# Reading a Helical Interface: A Minibinder on a DUF2795 Domain-Containing Protein

The surface to be covered is a patch of helix faces flanked by loops, where greasy side chains sit close to charged ones. It belongs to a DUF2795 domain-containing protein. The binder is an 87-residue minibinder that meets this patch mainly with its fourth and fifth helices.

Target: MAARPPQNDTSEPDSIEFGIAALADDVDTADIDYPADATEITRALDDVSVPIDAAGNTVAISDALAAAPKDRFDSRRDLLETLHPVFEEFRAKASKSLMGRLRSLVPF

Starting design: SLEDEARYFVETALENVSAEDAEEFIREYVKKTDNERLKKVLENESFIQSVKRSIEEFREAKASGKDSEKVLEGYVKEVIELAKILN

Here is the predicted structure of the unmutated complex.
């Protein structure tokens, strides 16, 4: 039984951030040149996993971008606005997935 | 400031409003606030749903003895950032 921190917290800030606030910090550090497509953004962010809630659930940026309704972004604002509802959907799925797993853990 | 008003909204919602009542609470808050930057956030559809989830997370954290302050502070930062990008 070995518990260790996820690798995606190696540059964790002093404050608690998740969702669009956490993504905004990553995006600003990466200094993306817009317009940019999903491939360019994923590469610029080194496919970082973004915390989506205070419970430690994360989503890789490539997975978030794959779920987005478009794959080309004209600005920082366009990217963040588009990904906010995507992160909320992943946040909702993380809750449902945990509940489903708990129900399926009846081995008998 | 935006920070103070976002914090006040989040504290009020997470400490006092049920997830069931969250949507109506936000719609009434929008009618009464004069902060245009915050109003844009409160009118965002995905934000309304995220408030419901954050209320539940905050209540669960308090009930289980977890750090509910992390949920609150994280959500204050989320609201502030959303206000910046929507304005």
């Amino acid at each position: 039984m070995a518990a260790r921190p996820p690798q995606n917290d190696t540059s964790e800030p002093d404050s608690i951030e998740f969702g669009i606030a956490a993504l905004a910090d990553d995006v600003d550090t990466a200094d993306i040149d817009y317009p940019a497509d999903a491939t360019e953004i994923t590469r610029a962010l080194d496919d970082v996993s973004v915390p989506i809630d205070a419970a430690g659930n994360t989503v890789a940026i490539s997975d978030a971008l794959a779920a987005a309704p478009k794959d080309r972004f004209d600005s920082r604002r366009d990217l963040l606005e588009t990904l906010h509802p995507v992160f909320e959907e992943f946040r909702a799925k993380a809750s449902k997935s945990l509940m489903g797993r708990l129900r399926s853990l009846v081995p008998f | 400031s935006l920070e103070d008003e976002a914090r006040y909204f989040v504290e009020t919602a997470l400490e006092n409003v049920s997830a069931e009542d969250a949507e109506e609470f936000i719609r009434e808050y929008v009618k009464k606030t004069d902060n245009e930057r915050l109003k844009k956030v409160l009118e965002n559809e995905s934000f309304i749903q995220s408030v419901k989830r954050s209320i539940e997370e905050f209540r669960e954290a308090k009930a289980s003895g977890k750090d509910s302050e992390k949920v609150l502070e994280g959500y204050v930062k989320e609201v502030i950032e959303l206000a910046k990008i929507l304005n």

Everything here, contacts and rankings alike, is a structure prediction model's view of the interface, not a lab result. Each step alters the reference, meaning the best-ranked design so far, and a change is carried forward only if it ranks better.

In the starting design, binder helix 4 runs along the target's Glu88 and Arg91. Helix 5 spans the target's loop from Ile16 to Gly19, the helix start at Ile20 and Ala21, and the helix from Arg76 to His84.

## Where helix 5 meets the Ile16 to Ala21 stretch

What happens when glutamate 57 to aspartate, on helix 4, is combined with lysine 77 to histidine, on helix 5? The pair ranks worse, so the reference stays. Glu57 had a salt bridge with the target's Arg91; Asp57 has no steady contact. His77 still touches the target's Glu17, as Lys77 did. Aspartate's shorter reach may explain the lost salt bridge, but the two changes cannot be separated.

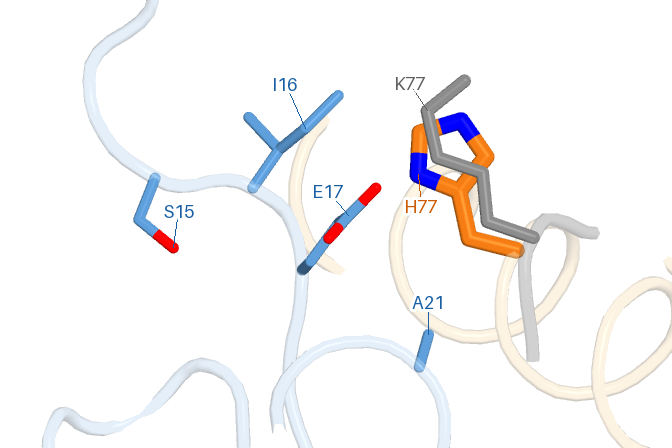
Lysine 77 to histidine near the target's Ile16 and Glu17, with the old side chain gray, the new one orange and the target's residues blue. In every panel, a dashed line is a polar contact in that particular model; the discussion ignores those that don't recur across predictions.

Further along helix 5, how do glutamate 81 to aspartate and leucine 86 to phenylalanine fare together? They are inferior by the score, and neither is kept. Glu81 touched the target's Ile20, Ala21 and Ala24 and formed a salt bridge with its Arg76; Asp81 keeps only Ala21. Phe86 retains its predecessor's contacts with the target's Arg77 and Glu81. The shorter acid probably reaches less of the surface, though the phenylalanine may also matter.

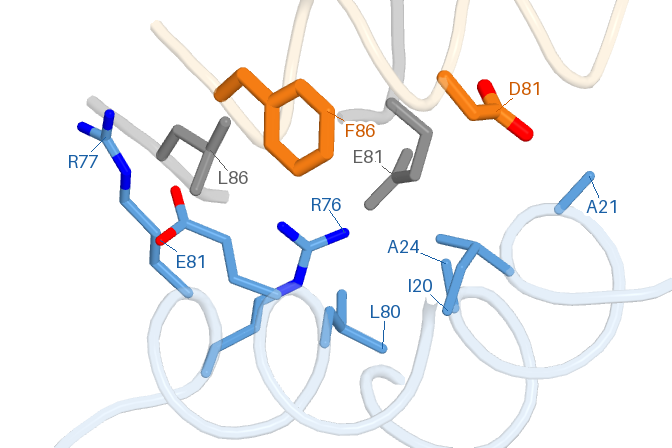
Glutamate 81 to aspartate and leucine 86 to phenylalanine, with the target's Ile20, Ala21, Arg76 and Glu81 among the residues drawn.

What if serine 54 to alanine, on helix 4, joins glutamate 78 to arginine, on helix 5? This pair is predicted to be severely damaging, and the reference is unchanged. Ser54 had a hydrogen bond to the target's Arg91, while the side chain of Glu78 bonded to the backbone of Ile20 and Ala21. The model no longer places the binder with confidence, so the new contacts cannot be read. Alanine cannot replace serine's side-chain hydrogen bond, and arginine reverses the charge at 78; either could contribute.

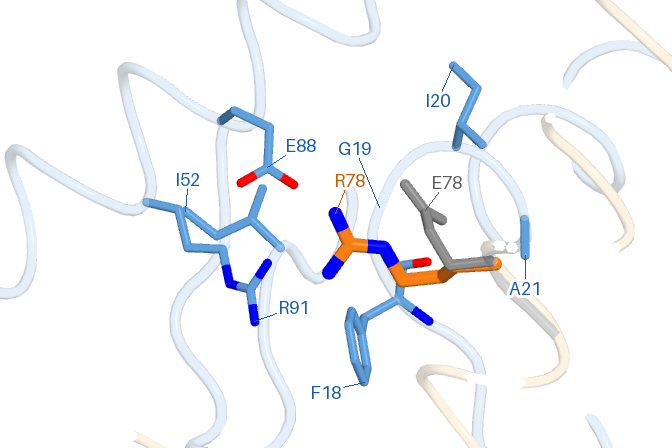
Glutamate 78 to arginine, laid onto the earlier design's pose, near the target's Ile20, Ala21, Glu88 and Arg91.

Does lysine 77 to asparagine, alone, help or hurt? It is expected to hurt, and Lys77 remains. Asn77 still touches the target's Glu17 and even adds a hydrogen bond to the backbone of Ile16. Nearby, Glu78 loses its contact with Gly19 and its bond to Ala21's backbone. Lysine's positive charge may simply suit the neighborhood of Glu17 better, an idea that also fits the histidine result.

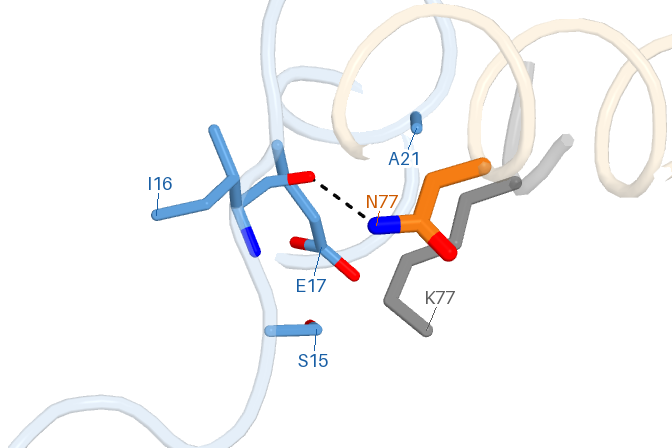
Lysine 77 to asparagine beside the target's Ile16 and Glu17.

## Along Glu88, Phe18 and His84

On helix 4, what do phenylalanine 47 to tryptophan and arginine 53 to glutamine do together? The combination is predicted to bind worse, and it is dropped. Residue 47 only grazes the target's His84 before and after. Arg53 had touched Glu88, Arg91 and Ala92, with a salt bridge to Glu88; Gln53 touches only Arg91. Losing the charge pairing with Glu88 is a plausible cost, but tryptophan's share is unknown.

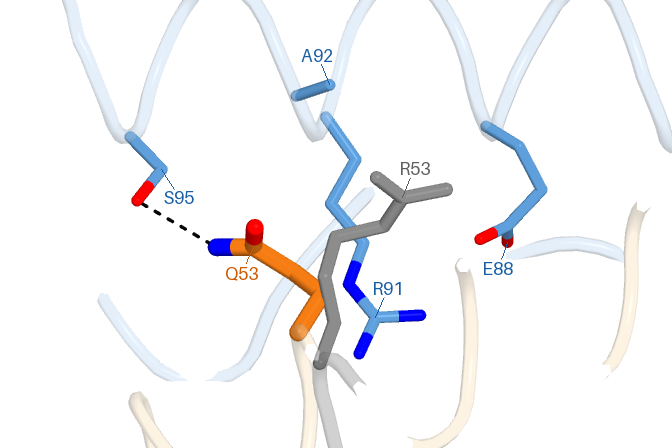
Arginine 53 to glutamine near the target's Glu88, Arg91 and Ala92.

Now consider glutamate 78 to methionine on helix 5, on its own. It ranks worse, leaving Glu78 in the reference. Met78 gives up the hydrogen bonds to the backbone of the target's Ile20 and Ala21 and rests against Phe18 instead. Methionine's side chain is a poor hydrogen-bonding partner, so greasy contact probably does not make up for the lost polar links.

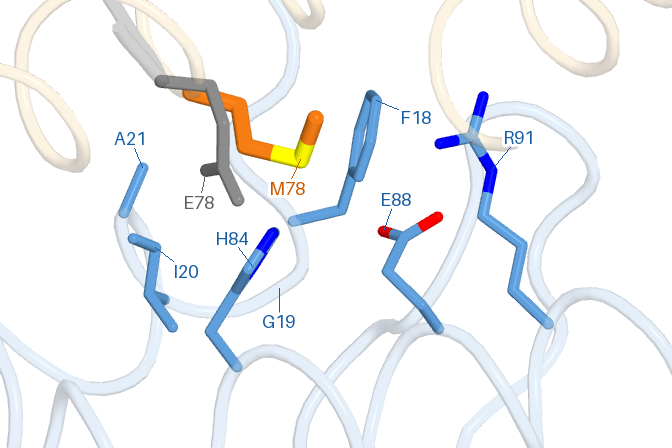
Glutamate 78 to methionine, with the target's Phe18, Ile20, Ala21 and Glu88 among the residues drawn.

What if both helix 5 glutamates change, glutamate 78 to alanine and glutamate 81 to histidine? The result ranks far worse, and both glutamates stay. In the reference, Glu78 bonds to the backbone of the target's Ile20 and Ala21, and Glu81 pairs with Arg76. The altered binder has no reliable placement. Alanine cannot make the side-chain bonds of Glu78, a likely part of the loss, but histidine's effect is not isolated.

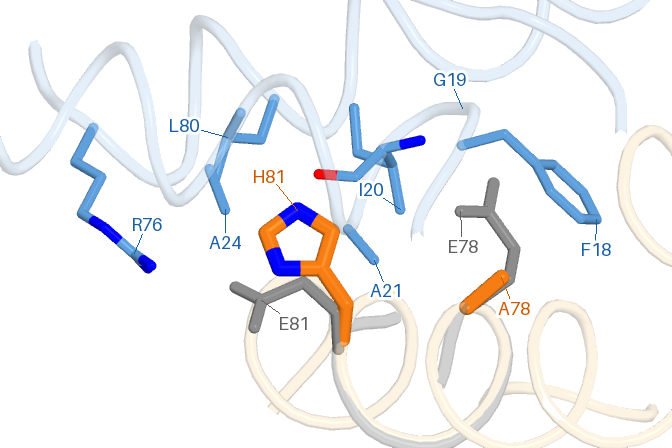
Glutamate 78 to alanine and glutamate 81 to histidine, laid onto the earlier design's pose, near the target's Ile20, Ala21 and Arg76.

Elsewhere on helix 5, how does glycine 74 to aspartate combine with leucine 82 to serine? Very badly: the pair is far inferior by the score and is not kept. Gly74 skimmed the target's Ile16 and Phe18, and Leu82 rested on His84. Again the model is unsure where the binder sits. Aspartate brings charge to a greasy spot and serine removes greasy bulk, so either may be at fault.

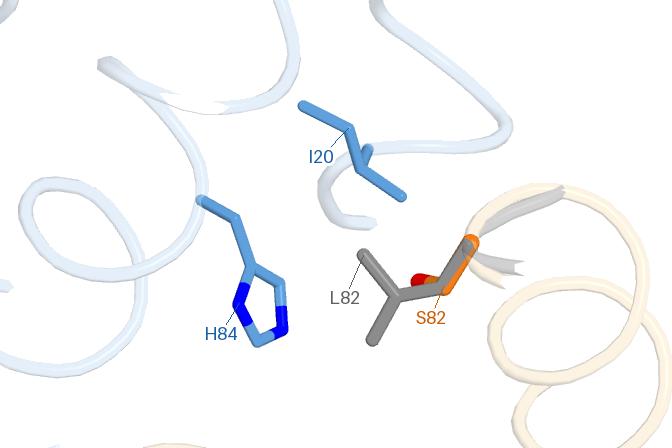
Leucine 82 to serine, laid onto the earlier design's pose, near the target's Ile20 and His84.

What does leucine 82 to alanine do alone? It is predicted to be damaging, though less severely than the previous pair, and Leu82 stays. Ala82 still touches the target's His84, so the contact list alone does not explain the drop. Alanine's smaller greasy surface is the simplest reading.

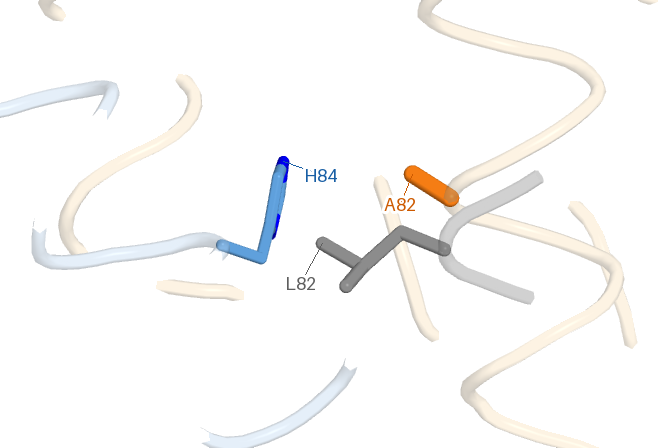
Leucine 82 to alanine beside the target's His84.

## Positions 53 and 85

Can arginine 53 to alanine, on helix 4, and isoleucine 85 to leucine, near the end of helix 5, improve the design together? No, they rank worse, and the reference stands. Ala53 loses every steady contact Arg53 had with the target's Glu88, Arg91 and Ala92. Leu85 keeps the old contacts with Leu80 and Glu81 and adds one with Arg77. Alanine's lack of a polar group at 53 is a likely cost, though leucine's part is untested.

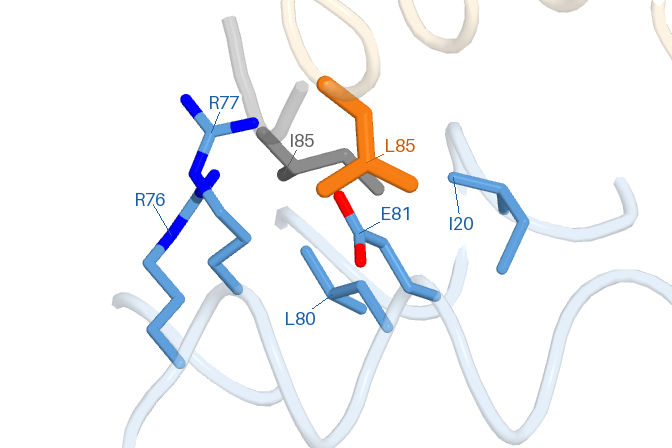
Isoleucine 85 to leucine, with the target's Arg77, Leu80 and Glu81 among the residues drawn.

What about arginine 53 to asparagine, alone? It is predicted to be advantageous, and Asn53 enters the reference. Its side chain hydrogen-bonds to both the side chain and the backbone of the target's Glu88, while still touching Arg91 and Ala92. Arg53 had a salt bridge to Glu88 but also placed a positive charge near Arg91. Asparagine may keep the polar link without that like-charge neighbor.

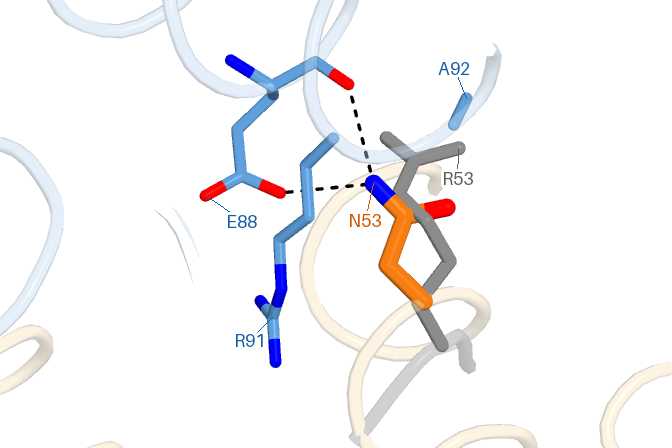
Arginine 53 to asparagine near the target's Glu88, Arg91 and Ala92.

## The helix 5 face at positions 74 to 81

With Asn53 in place, what do glycine 74 to isoleucine and glutamate 81 to glutamine bring? They are expected to hurt badly, and both are left out. Ile74 gains firm contact with the target's Ile16 and Phe18, whereas Gln81 loses Ile20 and the salt bridge with Arg76. Isoleucine's added bulk may strain the fit, but the pair leaves the cause open.

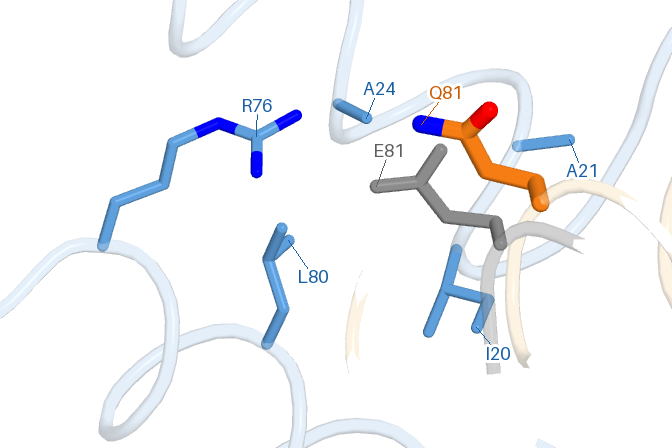
Glutamate 81 to glutamine near the target's Ile20, Ala21, Ala24 and Arg76.

How do glutamine 49 to leucine, on helix 4, and glutamate 81 to alanine, on helix 5, perform as a pair? They rank better, and both join the reference. Gln49 had no steady contact; Leu49 lies against the target's Glu88 and Glu89. Ala81 keeps Ala21 but gives up Ile20, Ala24 and the salt bridge with Arg76. Leucine's new contact may offset those losses, but the credit cannot be divided.

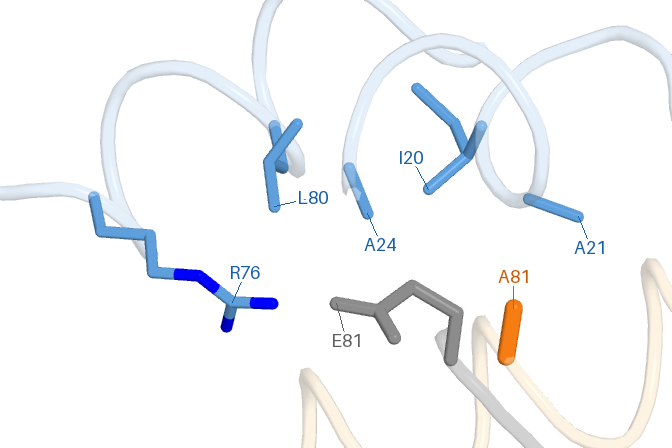
Glutamate 81 to alanine near the target's Ile20, Ala21, Ala24 and Arg76.

On this new reference, what does glutamate 78 to glutamine do? It is predicted to bind far worse, and Glu78 stays. Gln78 gains a hydrogen bond to the target's Glu88 and touches Phe18, but loses its bonds to the backbone of Ile20 and Ala21. Binder residues Lys70 and Tyr75 also lose their contacts with Ile16 and Phe18. Removing the like charge near Glu88 evidently does not suffice here.

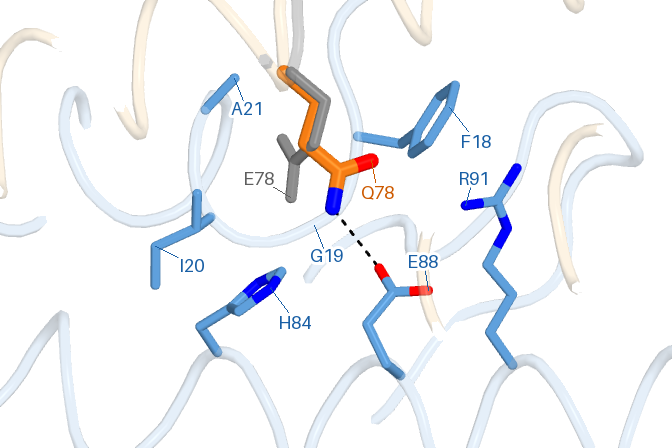
Glutamate 78 to glutamine, with the target's Phe18, Ile20, Ala21 and Glu88 among the residues drawn.

Does the same change, glutamate 78 to glutamine, fare differently alongside phenylalanine 25 to tyrosine on helix 2? It still ranks far worse, so neither is kept. Residue 25 has no steady target contact in either form. Gln78 reaches the target's Phe18, Ile20 and Glu88, yet again lacks the backbone bonds, and Tyr75 again loses Phe18. The missing backbone bonds are a plausible common cause.

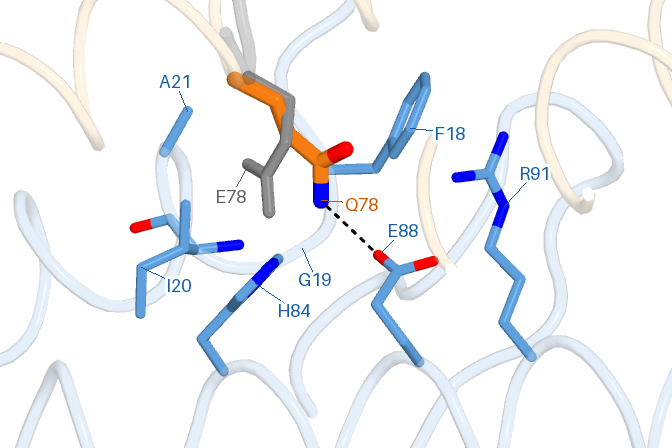
Glutamate 78 to glutamine in the design that also carries tyrosine 25, near the target's Phe18, Ile20, Ala21 and Glu88.

And if glutamate 78 to glutamine comes with tyrosine 75 to glutamine, one turn earlier on helix 5? This pair is superior by the score, and both changes are carried forward. Gln78 now bonds to the backbone of the target's Ile20 as well as to Glu88. Gln75 merely skims Phe18 and Arg91, where Tyr75 had touched Phe18 firmly. The smaller, non-aromatic side chain may let Gln78 settle better. Glutamine 75 has not been tested with Glu78.

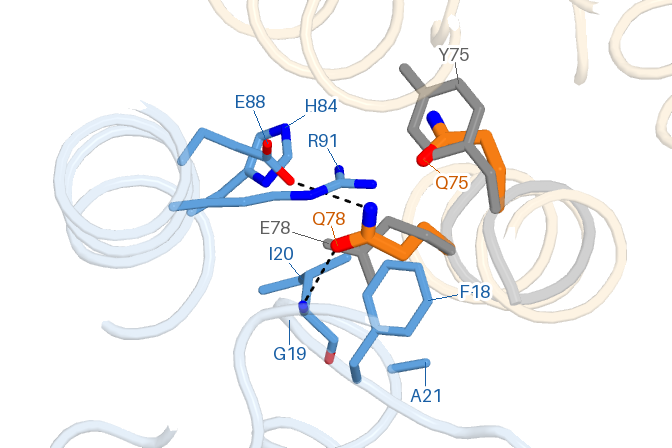
Tyrosine 75 to glutamine and glutamate 78 to glutamine, with the target's Phe18, Ile20, Glu88 and Arg91 among the residues drawn.

## The rim and the end of helix 5

What follows from valine 30 to alanine, on helix 2, with serine 46 to glycine, at the rim on helix 4? The pair is predicted to be tolerated, ranking about the same, and the reference is kept. Residue 30 has no steady target contact in either form. Gly46 only grazes the target's Pro85, which Ser46 touched more firmly. That contact may contribute little.

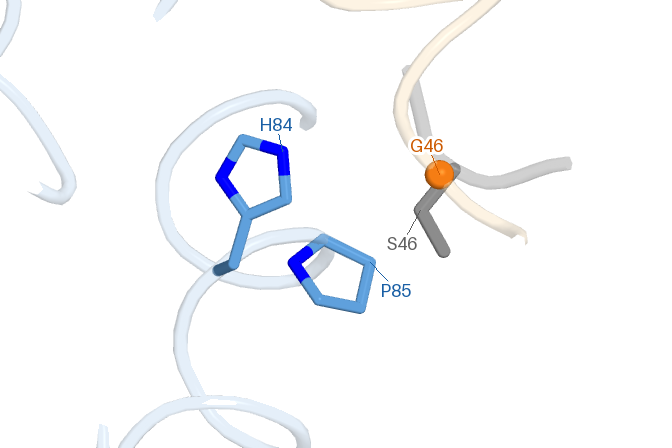
Serine 46 to glycine near the target's His84 and Pro85.

Would isoleucine 85 to tryptophan fill the helix 5 end better? It ranks far worse, and Ile85 stays. Trp85 still touches the target's Ile20 and Leu80 and gains Glu81, but loses Arg77; the binder's Ala81 also loses Ile20. Tryptophan is probably too large for this spot.

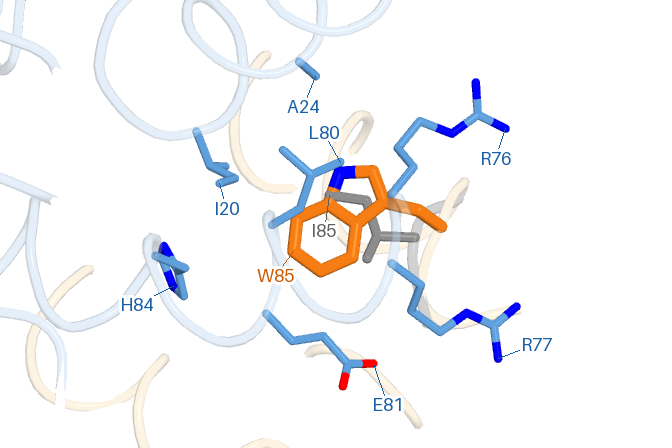
Isoleucine 85 to tryptophan, with the target's Ile20, Arg77, Leu80 and Glu81 among the residues drawn.

Finally, does valine 71 to isoleucine, on helix 5, matter? By the ranking it is neutral, and Val71 is retained. Both side chains only skim the target's Phe18, Ala54 and Arg91. Gln75 gains a hydrogen bond to Arg91, with no visible benefit. One extra carbon at a loose contact may simply change little.

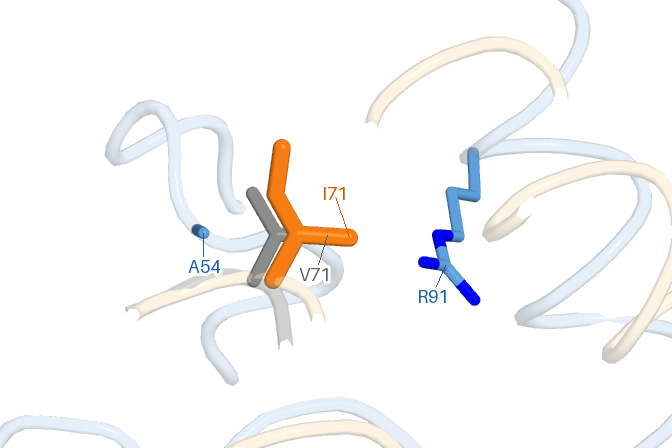
Valine 71 to isoleucine near the target's Ala54 and Arg91.

The overall best is therefore the reference carrying Leu49, Asn53, Gln75, Gln78 and Ala81. It ranks far better than the starting design, and its predicted interface is confident.

Final design: SLEDEARYFVETALENVSAEDAEEFIREYVKKTDNERLKKVLENESFILSVKNSIEEFREAKASGKDSEKVLEGQVKQVIALAKILN

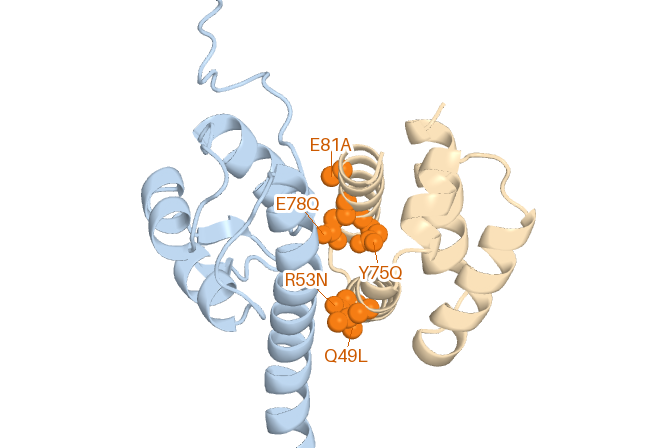
The whole final complex, with the target pale blue, the binder pale orange and the side chains that differ from the start shown as orange spheres.

## What this target wants from a binder

The predictions favor two helices with different jobs. On helix 4, position 53 wants a short polar side chain that can bond to the target's Glu88; asparagine is the one clear single gain. Leucine at 49 is promising beside Glu88 and Glu89, but was tested only with alanine 81.

On helix 5, position 78 needs a side chain that bonds to the backbone at the target's Ile20. Glutamate does this beside Tyr75, and glutamine does it beside Gln75, so the two positions are best chosen together. Position 82 favors leucine's greasy bulk against His84, position 77 favors lysine near Glu17, and position 85 favors isoleucine over the much larger tryptophan.

Some lessons stay tentative. Alanine at 81 is accepted alongside Leu49, while aspartate, histidine and glutamine there appeared only in pairs that ranked worse. Replacing Gly74 also failed only in pairs, so keeping glycine is the cautious choice. Above all, the predictions advise against trading the polar links at 78 for greasy contact, and against judging a change by its number of contacts alone.